# Redesigning a nanobody against a mycobacterial colicin D immunity domain protein

The target was a colicin D immunity protein domain-containing protein from Mycobacterium, possibly a single domain of it: MTNDDVSRDRTAYLRQLALDSLNSYGGGFADLERVDRDLKSIIRSLNDVADPSWTSSLLRLWGQLEIIYALALDEERFRLSEEDEAYVQGVIAELRAKLRGYNLPPVRDTDEETR

The starting binder was a 118-residue nanobody: EVQLVESGGGLVQAGGSLRLSCAASGSFLNVLMMRWYRQAPGKQRELVASIDNSGYKFYVDSVKGRFTISRDNAENTLYLQMNSLKPEDTAVYYCWDFRKGPGLSKYWGQGTQVTVSS

The predicted pose of the binder on its target:
């Protein structure tokens, strides 16, 4: 397995891990806290192996979740208003689209080749 | 310590346009998010639009396609362009600012009246 194959496989794994976290979002403060934490960790790991412009765009979108999380903590209500929930859902949809739109090289067959 | 001052309100006929401004006494460098809220007589204050420090914009459904939020970091000013105004848009409009300082801080403006006549 080449270094490029390891990076591609790790990127694919981390991308799916992020999608799984986003897809399980059911709303509310506790889910936002979990998704915010998960995405921070996953994007940090992606920075090591994936295209920097793509990971920067993910970080920007994650930052939008972080703002709502920080606001909810500052208000000490531990819940999201209907409007904040809609904002978060919009950002999550953009994160899913950005993650799904990242094209890994079509090299699954090259994993079976030793060139 | 940050002061927010709204301007640009007034009386306008239905279908008309207004541009609200919110001037901040301080730099926008530490601002995480800014919003416009509105409050009609006898009603609770409600969100209209938000813009965060990355430029991402959010609008409530009742104003989508008619209102545009924007900010000018060089002028430390937040704007709300309101087009196709309806009598139901009549309210006092408030600027709101969420930022980092010694901790997290929220600031409100004093409000500007918008009146839309039918």
């Amino acid at each position: 397995m080449t270094n490029d194959d390891v990076s591609r496989d790790r990127t694919a794994y981390l991308r799916q891990l992020a999608l799984d976290s986003l897809n399980s979002y059911g709303g509310g403060f506790a889910d936002l806290e979990r998704v915010d934490r998960d995405l921070k960790s996953i994007i940090r790991s992606l920075n090591d192996v994936a295209d920097p412009s793509w990971t920067s765009s993910l970080l920007r979108l994650w930052g939008q979740l972080e703002i709502i999380y920080a606001l909810a903590l500052d208000e000490e209500r531990f819940r999201l208003s209907e409007e904040d929930e809609a904002y978060v859902q919009g950002v999550i949809a953009e994160l899913r689209a950005k993650l799904r739109g990242y094209n890994l090289p079509p090299v699954r067959d090259t994993d079976e080749e030793t060139r | 310590e940050v002061q927010l001052v709204e301007s640009g309100g007034g009386l306008v006929q239905a279908g008309g346009s207004l541009r609200l401004s919110c001037a901040a006494s301080g730099s926008f460098l530490n601002v995480l998010m800014m919003r416009w809220y509105r409050q009609a007589p006898g009603k609770q204050r409600e969100l209209v639009a938000s813009i965060d420090n990355s430029g991402y914009k959010f609008y409530v459904d009742s104003v989508k396609g008619r209102f545009t939020i924007s900010r000018d970091n060089a002028e430390n000013t937040l704007y709300l362009q309101m087009n196709s105004l309806k009598p139901e848009d009549t309210a006092v409009y408030y600027c709101w600012d969420f930022r980092k300082g010694p901790g997290l801080s929220k600031y409100w403006g004093q409000g500007t009246q918008v009146t839309v006549s039918s």

The site was a helical surface where the target's hydrophobic Ile67, Leu71 and Tyr87 lay among polar Gln64 and acidic Asp74, Glu75, Glu83 and Asp84. All three nanobody loops, CDR1 to CDR3, touched it. Numbering is sequential along each chain, not by an antibody scheme.

Every structure and binding effect here was computed, and none was measured. Each step made replacements in the best binder so far, the parent, and was compared with it.

## 1. Asp52→Arg and Tyr56→Leu

Asp52→Arg and Tyr56→Leu, both in CDR2, were predicted to diminish binding sharply. Asp52 had touched the target's Ile67 and hydrogen-bonded to its Tyr87, while Tyr56 had covered target residues Gln64, Tyr87 and Val91. The variant could not be placed reliably. A long cation may have been a poor substitute for a short hydrogen-bond acceptor. The starting design remained the parent.

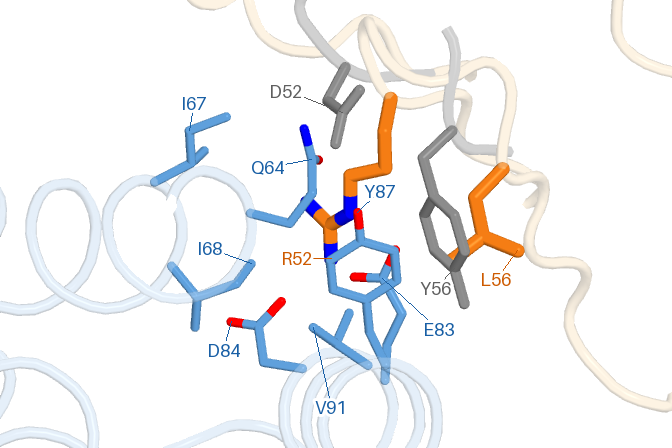
Asp52→Arg and Tyr56→Leu near target Gln64, Ile67 and Tyr87, with old side chains gray, new ones orange and target residues blue. The close-ups each come from a single predicted structure, whose polar contacts are dashed; the text goes by what most predictions agree on, which may be fewer bonds.

## 2. Leu29→Phe and Pro102→Gly

With Leu29→Phe in CDR1 and Pro102→Gly in CDR3, predicted binding was weaker. Neither original residue had consistently touched the target, and the variant's placement was uncertain, so contacts did not explain the result. Glycine may have loosened the loop. Neither replacement was kept.

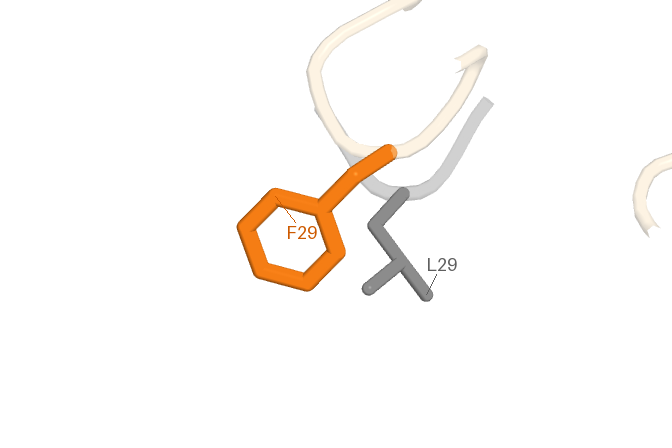
Leu29→Phe, with no target residue close enough to be drawn.

## 3. Phe58→Met and Lys106→Arg

Phe58→Met in CDR2 and Lys106→Arg in CDR3 were predicted to boost binding. Arginine preserved lysine's salt bridges to the target's Asp74 and Glu75, leaned against both and Leu71, and hydrogen-bonded to the Asp74 backbone. Its broad guanidinium group plausibly suited this acidic patch. Methionine kept phenylalanine's contact with target Tyr87 but traded Ala86 for Glu83. Although the binder's Asp52 shifted from target Ile67 to Tyr87 and its Tyr56 left Gln64, the pair became the parent.

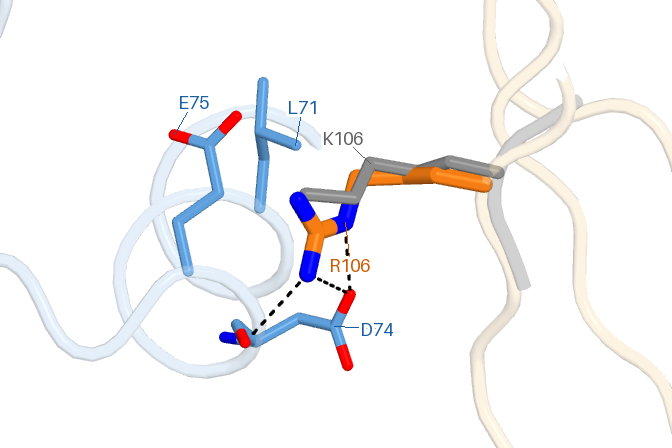
Lys106→Arg beside the target's Leu71, Asp74 and Glu75.

## 4. Ser54→Trp and Tyr56→Arg

Computed binding went up with Ser54→Trp and Tyr56→Arg in CDR2. Serine had only grazed the target's Gln64, whereas the large indole lay against both Gln64 and Arg60. Tyrosine had rested on target Tyr87. Arginine stretched across Gln64, Tyr87, Gly90 and Val91, hydrogen-bonded to the Gly90 backbone and formed a salt bridge with Glu94. A long stem with a charged tip seemed to suit a hydrophobic stretch ending in an acid. Both replacements were carried forward.

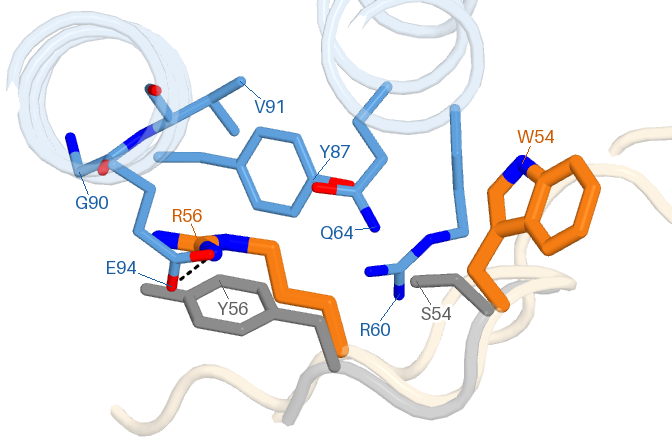
Ser54→Trp and Tyr56→Arg with target Arg60, Gln64, Tyr87 and Glu94.

## 5. Leu32→Phe and Arg35→Lys

The variant carrying Leu32→Phe and Arg35→Lys in CDR1 was predicted to bind far more weakly. Leu32 had touched the target's Ile67, and Arg35 had paired with its Asp84. No dependable complex emerged. The ring may have crowded the interface, or the shorter lysine may have reached the acid poorly. The parent stood.

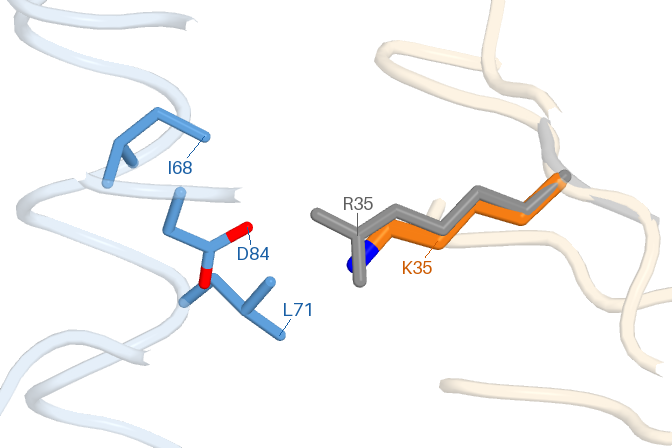
Arg35→Lys laid onto the earlier design's pose, near target Ile68, Leu71 and Asp84.

## 6. Arg56→Leu and Met58→Phe

Predicted binding was much weaker after Arg56→Leu and Met58→Phe. Short, uncharged leucine retained only the target's Gln64, giving up the Glu94 salt bridge and the contacts along that helix. Phenylalanine touched target Ala86 and Tyr87 but lost Glu83. The binder's Asp52 also lost its hydrogen bond to target Tyr87, and its Trp54 left Gln64, suggesting a wider disturbance of CDR2. The pair was discarded.

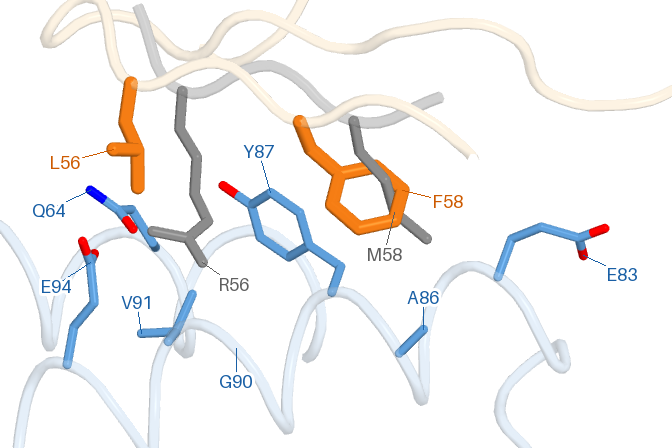
Arg56→Leu and Met58→Phe with target Gln64, Glu83, Tyr87 and Glu94.

## 7. Asn53→Glu and Phe98→Tyr

Asn53→Glu in CDR2 and Phe98→Tyr in CDR3 sent computed binding steeply down. Asparagine had brushed the target's Ile67, while glutamate made no lasting contact. Phenylalanine had covered target Ala70, Leu71 and Asp74, but tyrosine sat against Ile67 and Leu71, and the binder's Leu104 came away from Ala70 and Asp74. The hydroxyl may have displaced the ring, and extra negative charge may have suited this acidic surface poorly. Neither was retained.

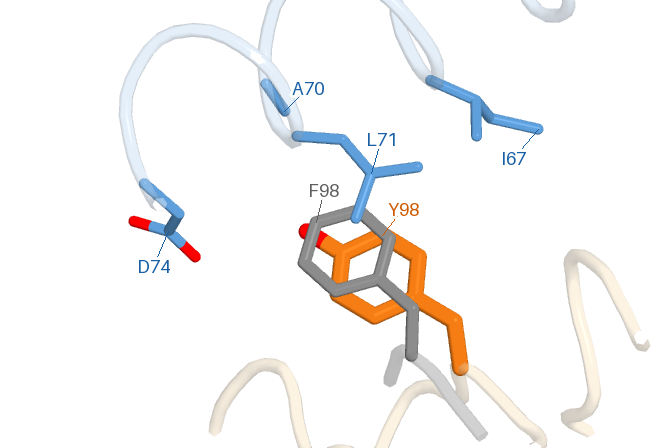
Phe98→Tyr among the target's Ile67, Ala70, Leu71 and Asp74.

## 8. Leu104→Gln and Arg106→Pro

Leu104→Gln and Arg106→Pro in CDR3 were predicted to diminish binding. Leucine had lain against the target's Ala70 and Asp74, and polar glutamine found no stable partner. Proline, lacking arginine's charge and reach, only skimmed target Asp74 and Glu75, with no salt bridge or hydrogen bond. The binder's Arg56 also lost its bond to the target's Gly90 backbone. The parent was unchanged.

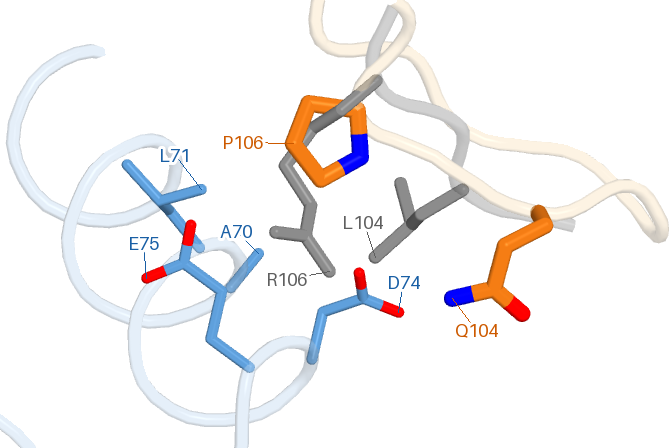
Leu104→Gln and Arg106→Pro beside target Ala70, Leu71, Asp74 and Glu75.

## 9. Met33→Ile and Trp54→Val

With Met33→Ile in CDR1 and Trp54→Val in CDR2, the nanobody was predicted to bind much more weakly. Flexible Met33 had nestled among the target's Ile67, Ile68 and Tyr87, and Trp54 had covered its Arg60 and Gln64. The variant had no trustworthy placement, but its shorter, beta-branched side chains might have filled those spaces poorly. Both were dropped.

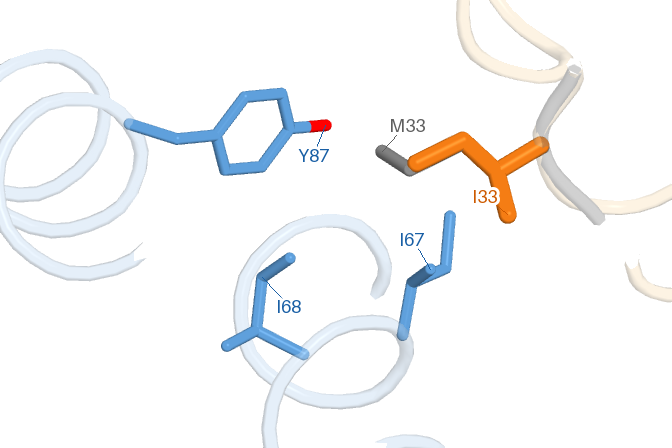
Met33→Ile laid onto the earlier design's pose, with target Ile67, Ile68 and Tyr87.

## 10. Arg56→Val and Phe98→Glu

Computed binding went far down with Arg56→Val and Phe98→Glu. The complex was too uncertain to assign new contacts. Valine could not have reproduced arginine's salt bridge to the target's Glu94, and glutamate would have put a negative charge where the ring had met target Leu71 and acidic Asp74. Either might have been costly, and the parent stayed.

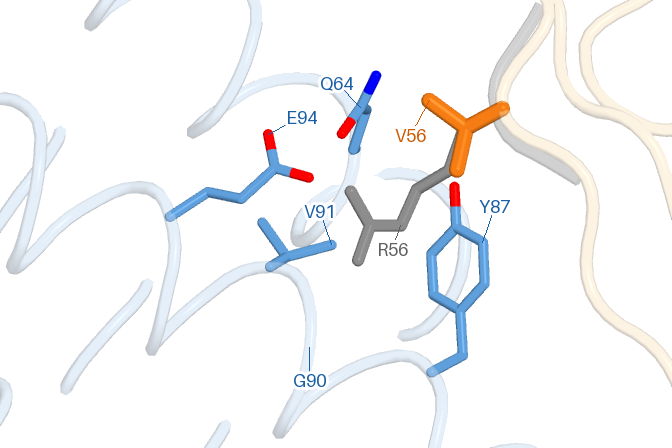
Arg56→Val laid onto the earlier design's pose, near target Gln64, Tyr87, Val91 and Glu94.

## 11. Lys57→Thr and Met58→Leu

Predicted binding was stronger with Lys57→Thr and Met58→Leu in CDR2. Neither lysine nor threonine held a contact with the target, and leucine met the same target residues that methionine had: Glu83, Ala86 and Tyr87. The binder's Arg56 exchanged its hydrogen bond to the target's Gly90 backbone for one to Gln64. These contacts did not clearly explain the gain, though less flexible side chains may have steadied the loop. This variant became the parent.

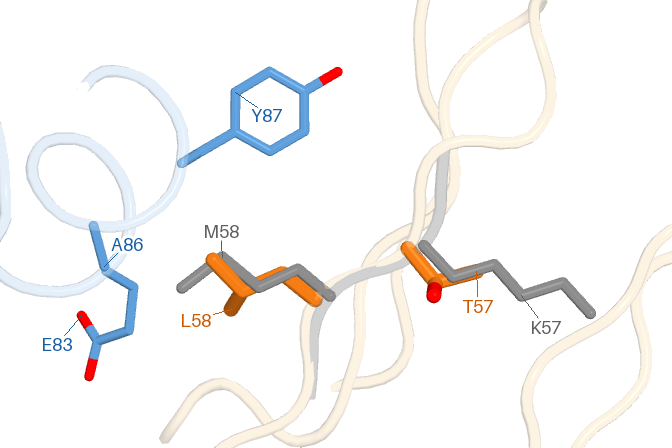
Lys57→Thr and Met58→Leu with the target's Glu83, Ala86 and Tyr87.

## 12. Asp52→Pro and Leu58→Phe

Asp52→Pro and Leu58→Phe were predicted to diminish binding greatly. Aspartate had hydrogen-bonded to the target's Gln64 and Tyr87 and touched Ile67, whereas proline's nonpolar ring merely rested on Gln64. Phenylalanine kept target Tyr87 but lost Glu83 and Ala86. The binder's Trp54 and Arg56 both left target Gln64, hinting that Asp52 had helped organize the loop. Neither replacement survived.

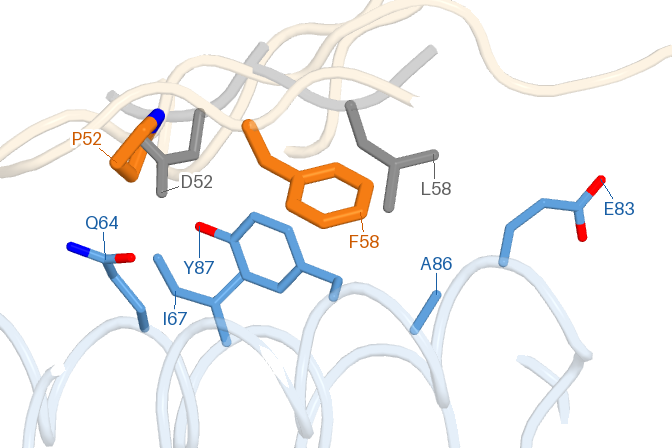
Asp52→Pro and Leu58→Phe near target Gln64, Ile67, Ala86 and Tyr87.

## 13. Trp54→Ser and Arg106→Lys

Restoring starting residues through Trp54→Ser and Arg106→Lys made predicted binding weaker. Tryptophan had spanned the target's Arg60, Gly63, Gln64 and Ile67, while serine scarcely reached Gln64. Lysine formed salt bridges with target Asp74 and Glu75 but lacked arginine's backbone hydrogen bond and its contact with Leu71. The binder's Asp52 also lost target Gln64. Charge pairing apparently did not make up for the lost surface, and the parent was kept.

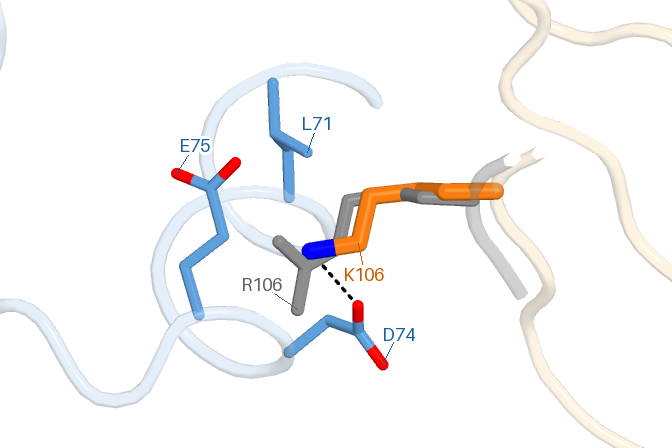
Arg106→Lys next to the target's Leu71, Asp74 and Glu75.

## 14. Trp54→Ser and Arg56→Tyr

The combination of Trp54→Ser and Arg56→Tyr was predicted to bind more weakly. Serine hydrogen-bonded to the target's Gln64 but gave up the indole's broad coverage. Tyrosine touched target Tyr87 and Glu94, without arginine's salt bridge or its contacts with Gln64 and Val91. The binder's Arg106 gained a salt bridge to target Glu75, which evidently did not compensate. The pair was set aside.

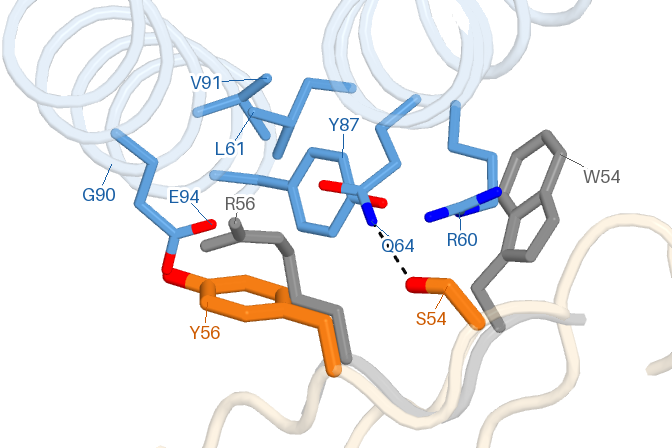
Trp54→Ser and Arg56→Tyr with target Arg60, Gln64, Tyr87 and Glu94.

## 15. Arg56→Leu and Leu104→Thr

After Arg56→Leu and Leu104→Thr, computed binding went down sharply. No credible arrangement of the complex was found. Leucine removed the charge that had paired with the target's Glu94, and the smaller threonine offered less hydrophobic surface to its Ala70, so both ends of the interface may have suffered. The parent remained.

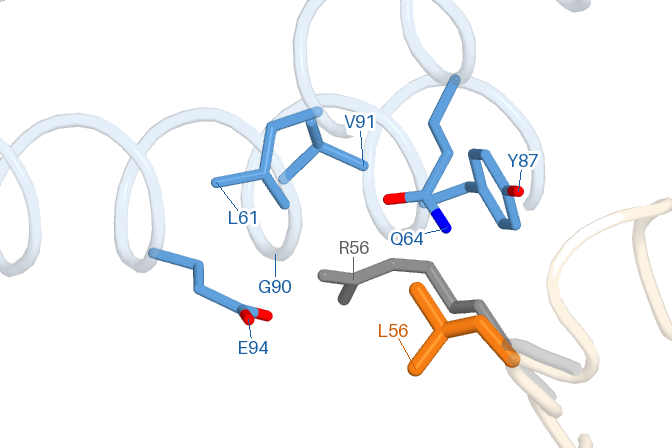
Arg56→Leu laid onto the earlier design's pose, near target Gln64, Tyr87, Val91 and Glu94.

## 16. Arg56→His and Leu58→Ile

Predicted binding was far weaker with Arg56→His and Leu58→Ile. Histidine, shorter and mostly neutral, still touched the target's Gln64 and Tyr87 but lost Val91, the Gln64 hydrogen bond and the Glu94 salt bridge. Isoleucine held target Tyr87 without leucine's contacts to Glu83 and Ala86, perhaps because it branches nearer the backbone. Neither was adopted.

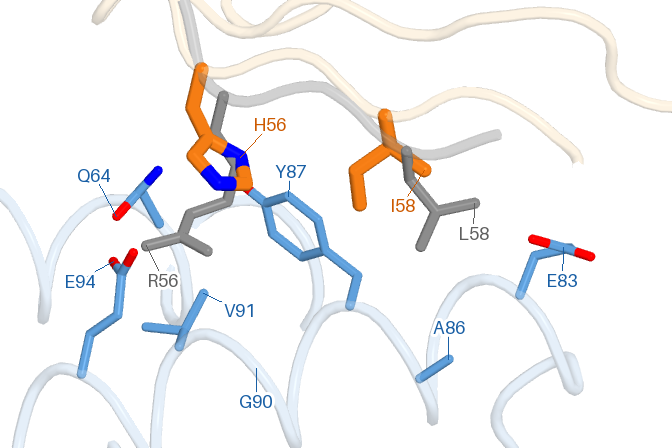
Arg56→His and Leu58→Ile with target Gln64, Glu83, Tyr87 and Glu94.

## 17. Arg56→Tyr and Arg106→Lys

Arg56→Tyr and Arg106→Lys were predicted to diminish binding severely. Tyrosine lay against the target's Arg60 and Leu61, away from the Tyr87, Val91 and Glu94 that arginine had engaged. Lysine again paired with target Asp74 and Glu75 without the backbone hydrogen bond or Leu71 contact, and the binder's Leu58 lost target Ala86. Each arginine seemed to have supplied fit as well as charge. The parent was retained.

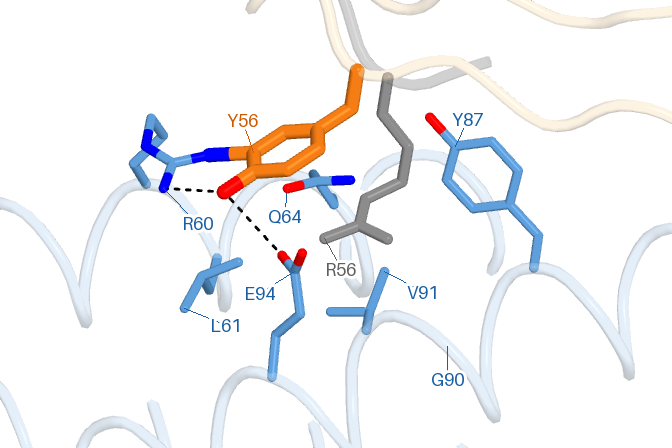
Arg56→Tyr among the target's Arg60, Leu61, Tyr87 and Glu94.

## The final design and the target's preferences

The best design came from step 11: EVQLVESGGGLVQAGGSLRLSCAASGSFLNVLMMRWYRQAPGKQRELVASIDNWGRTLYVDSVKGRFTISRDNAENTLYLQMNSLKPEDTAVYYCWDFRKGPGLSRYWGQGTQVTVSS

It carried Ser54→Trp, Tyr56→Arg, Lys57→Thr, Phe58→Leu and Lys106→Arg. It was predicted to bind far more tightly than the start, with a confidently modelled interface.

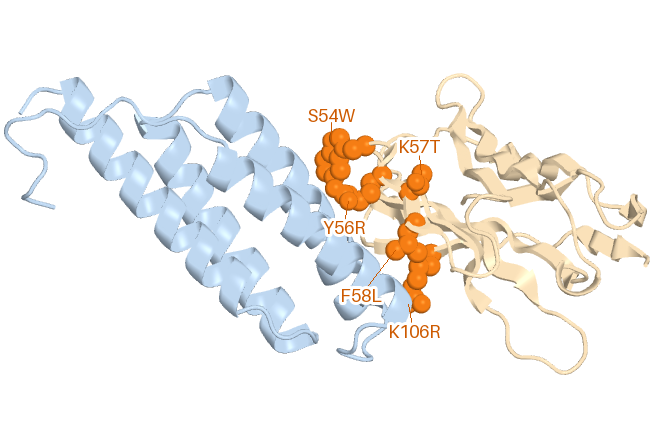
The final complex, with the target pale blue, the binder pale orange and side chains that differ from the start as orange spheres.

Replacements always came in pairs, so preferences at single positions were inferences. The predictions favored a hydrophobic center, with the binder's Leu32, Met33, Trp96, Phe98 and Leu104 covering the target's Ile67, Ile68, Ala70 and Leu71. Around it they favored arginines at binder positions 35, 56 and 106, facing target Asp84, Glu94 and Asp74 respectively. In CDR2 they also favored a short hydrogen-bond acceptor at 52 for target Gln64 and Tyr87, a broad aromatic at 54 over Arg60 and Gln64, and leucine at 58 against Glu83, Ala86 and Tyr87.

The predictions argued against shortening or neutralizing the binder's Arg56, swapping its interface arginines for lysine, shrinking Trp54 or replacing Asp52. They also disfavored variants with phenylalanine or isoleucine at binder position 58, polar groups at 98 or 104, or added acids facing this already acidic site.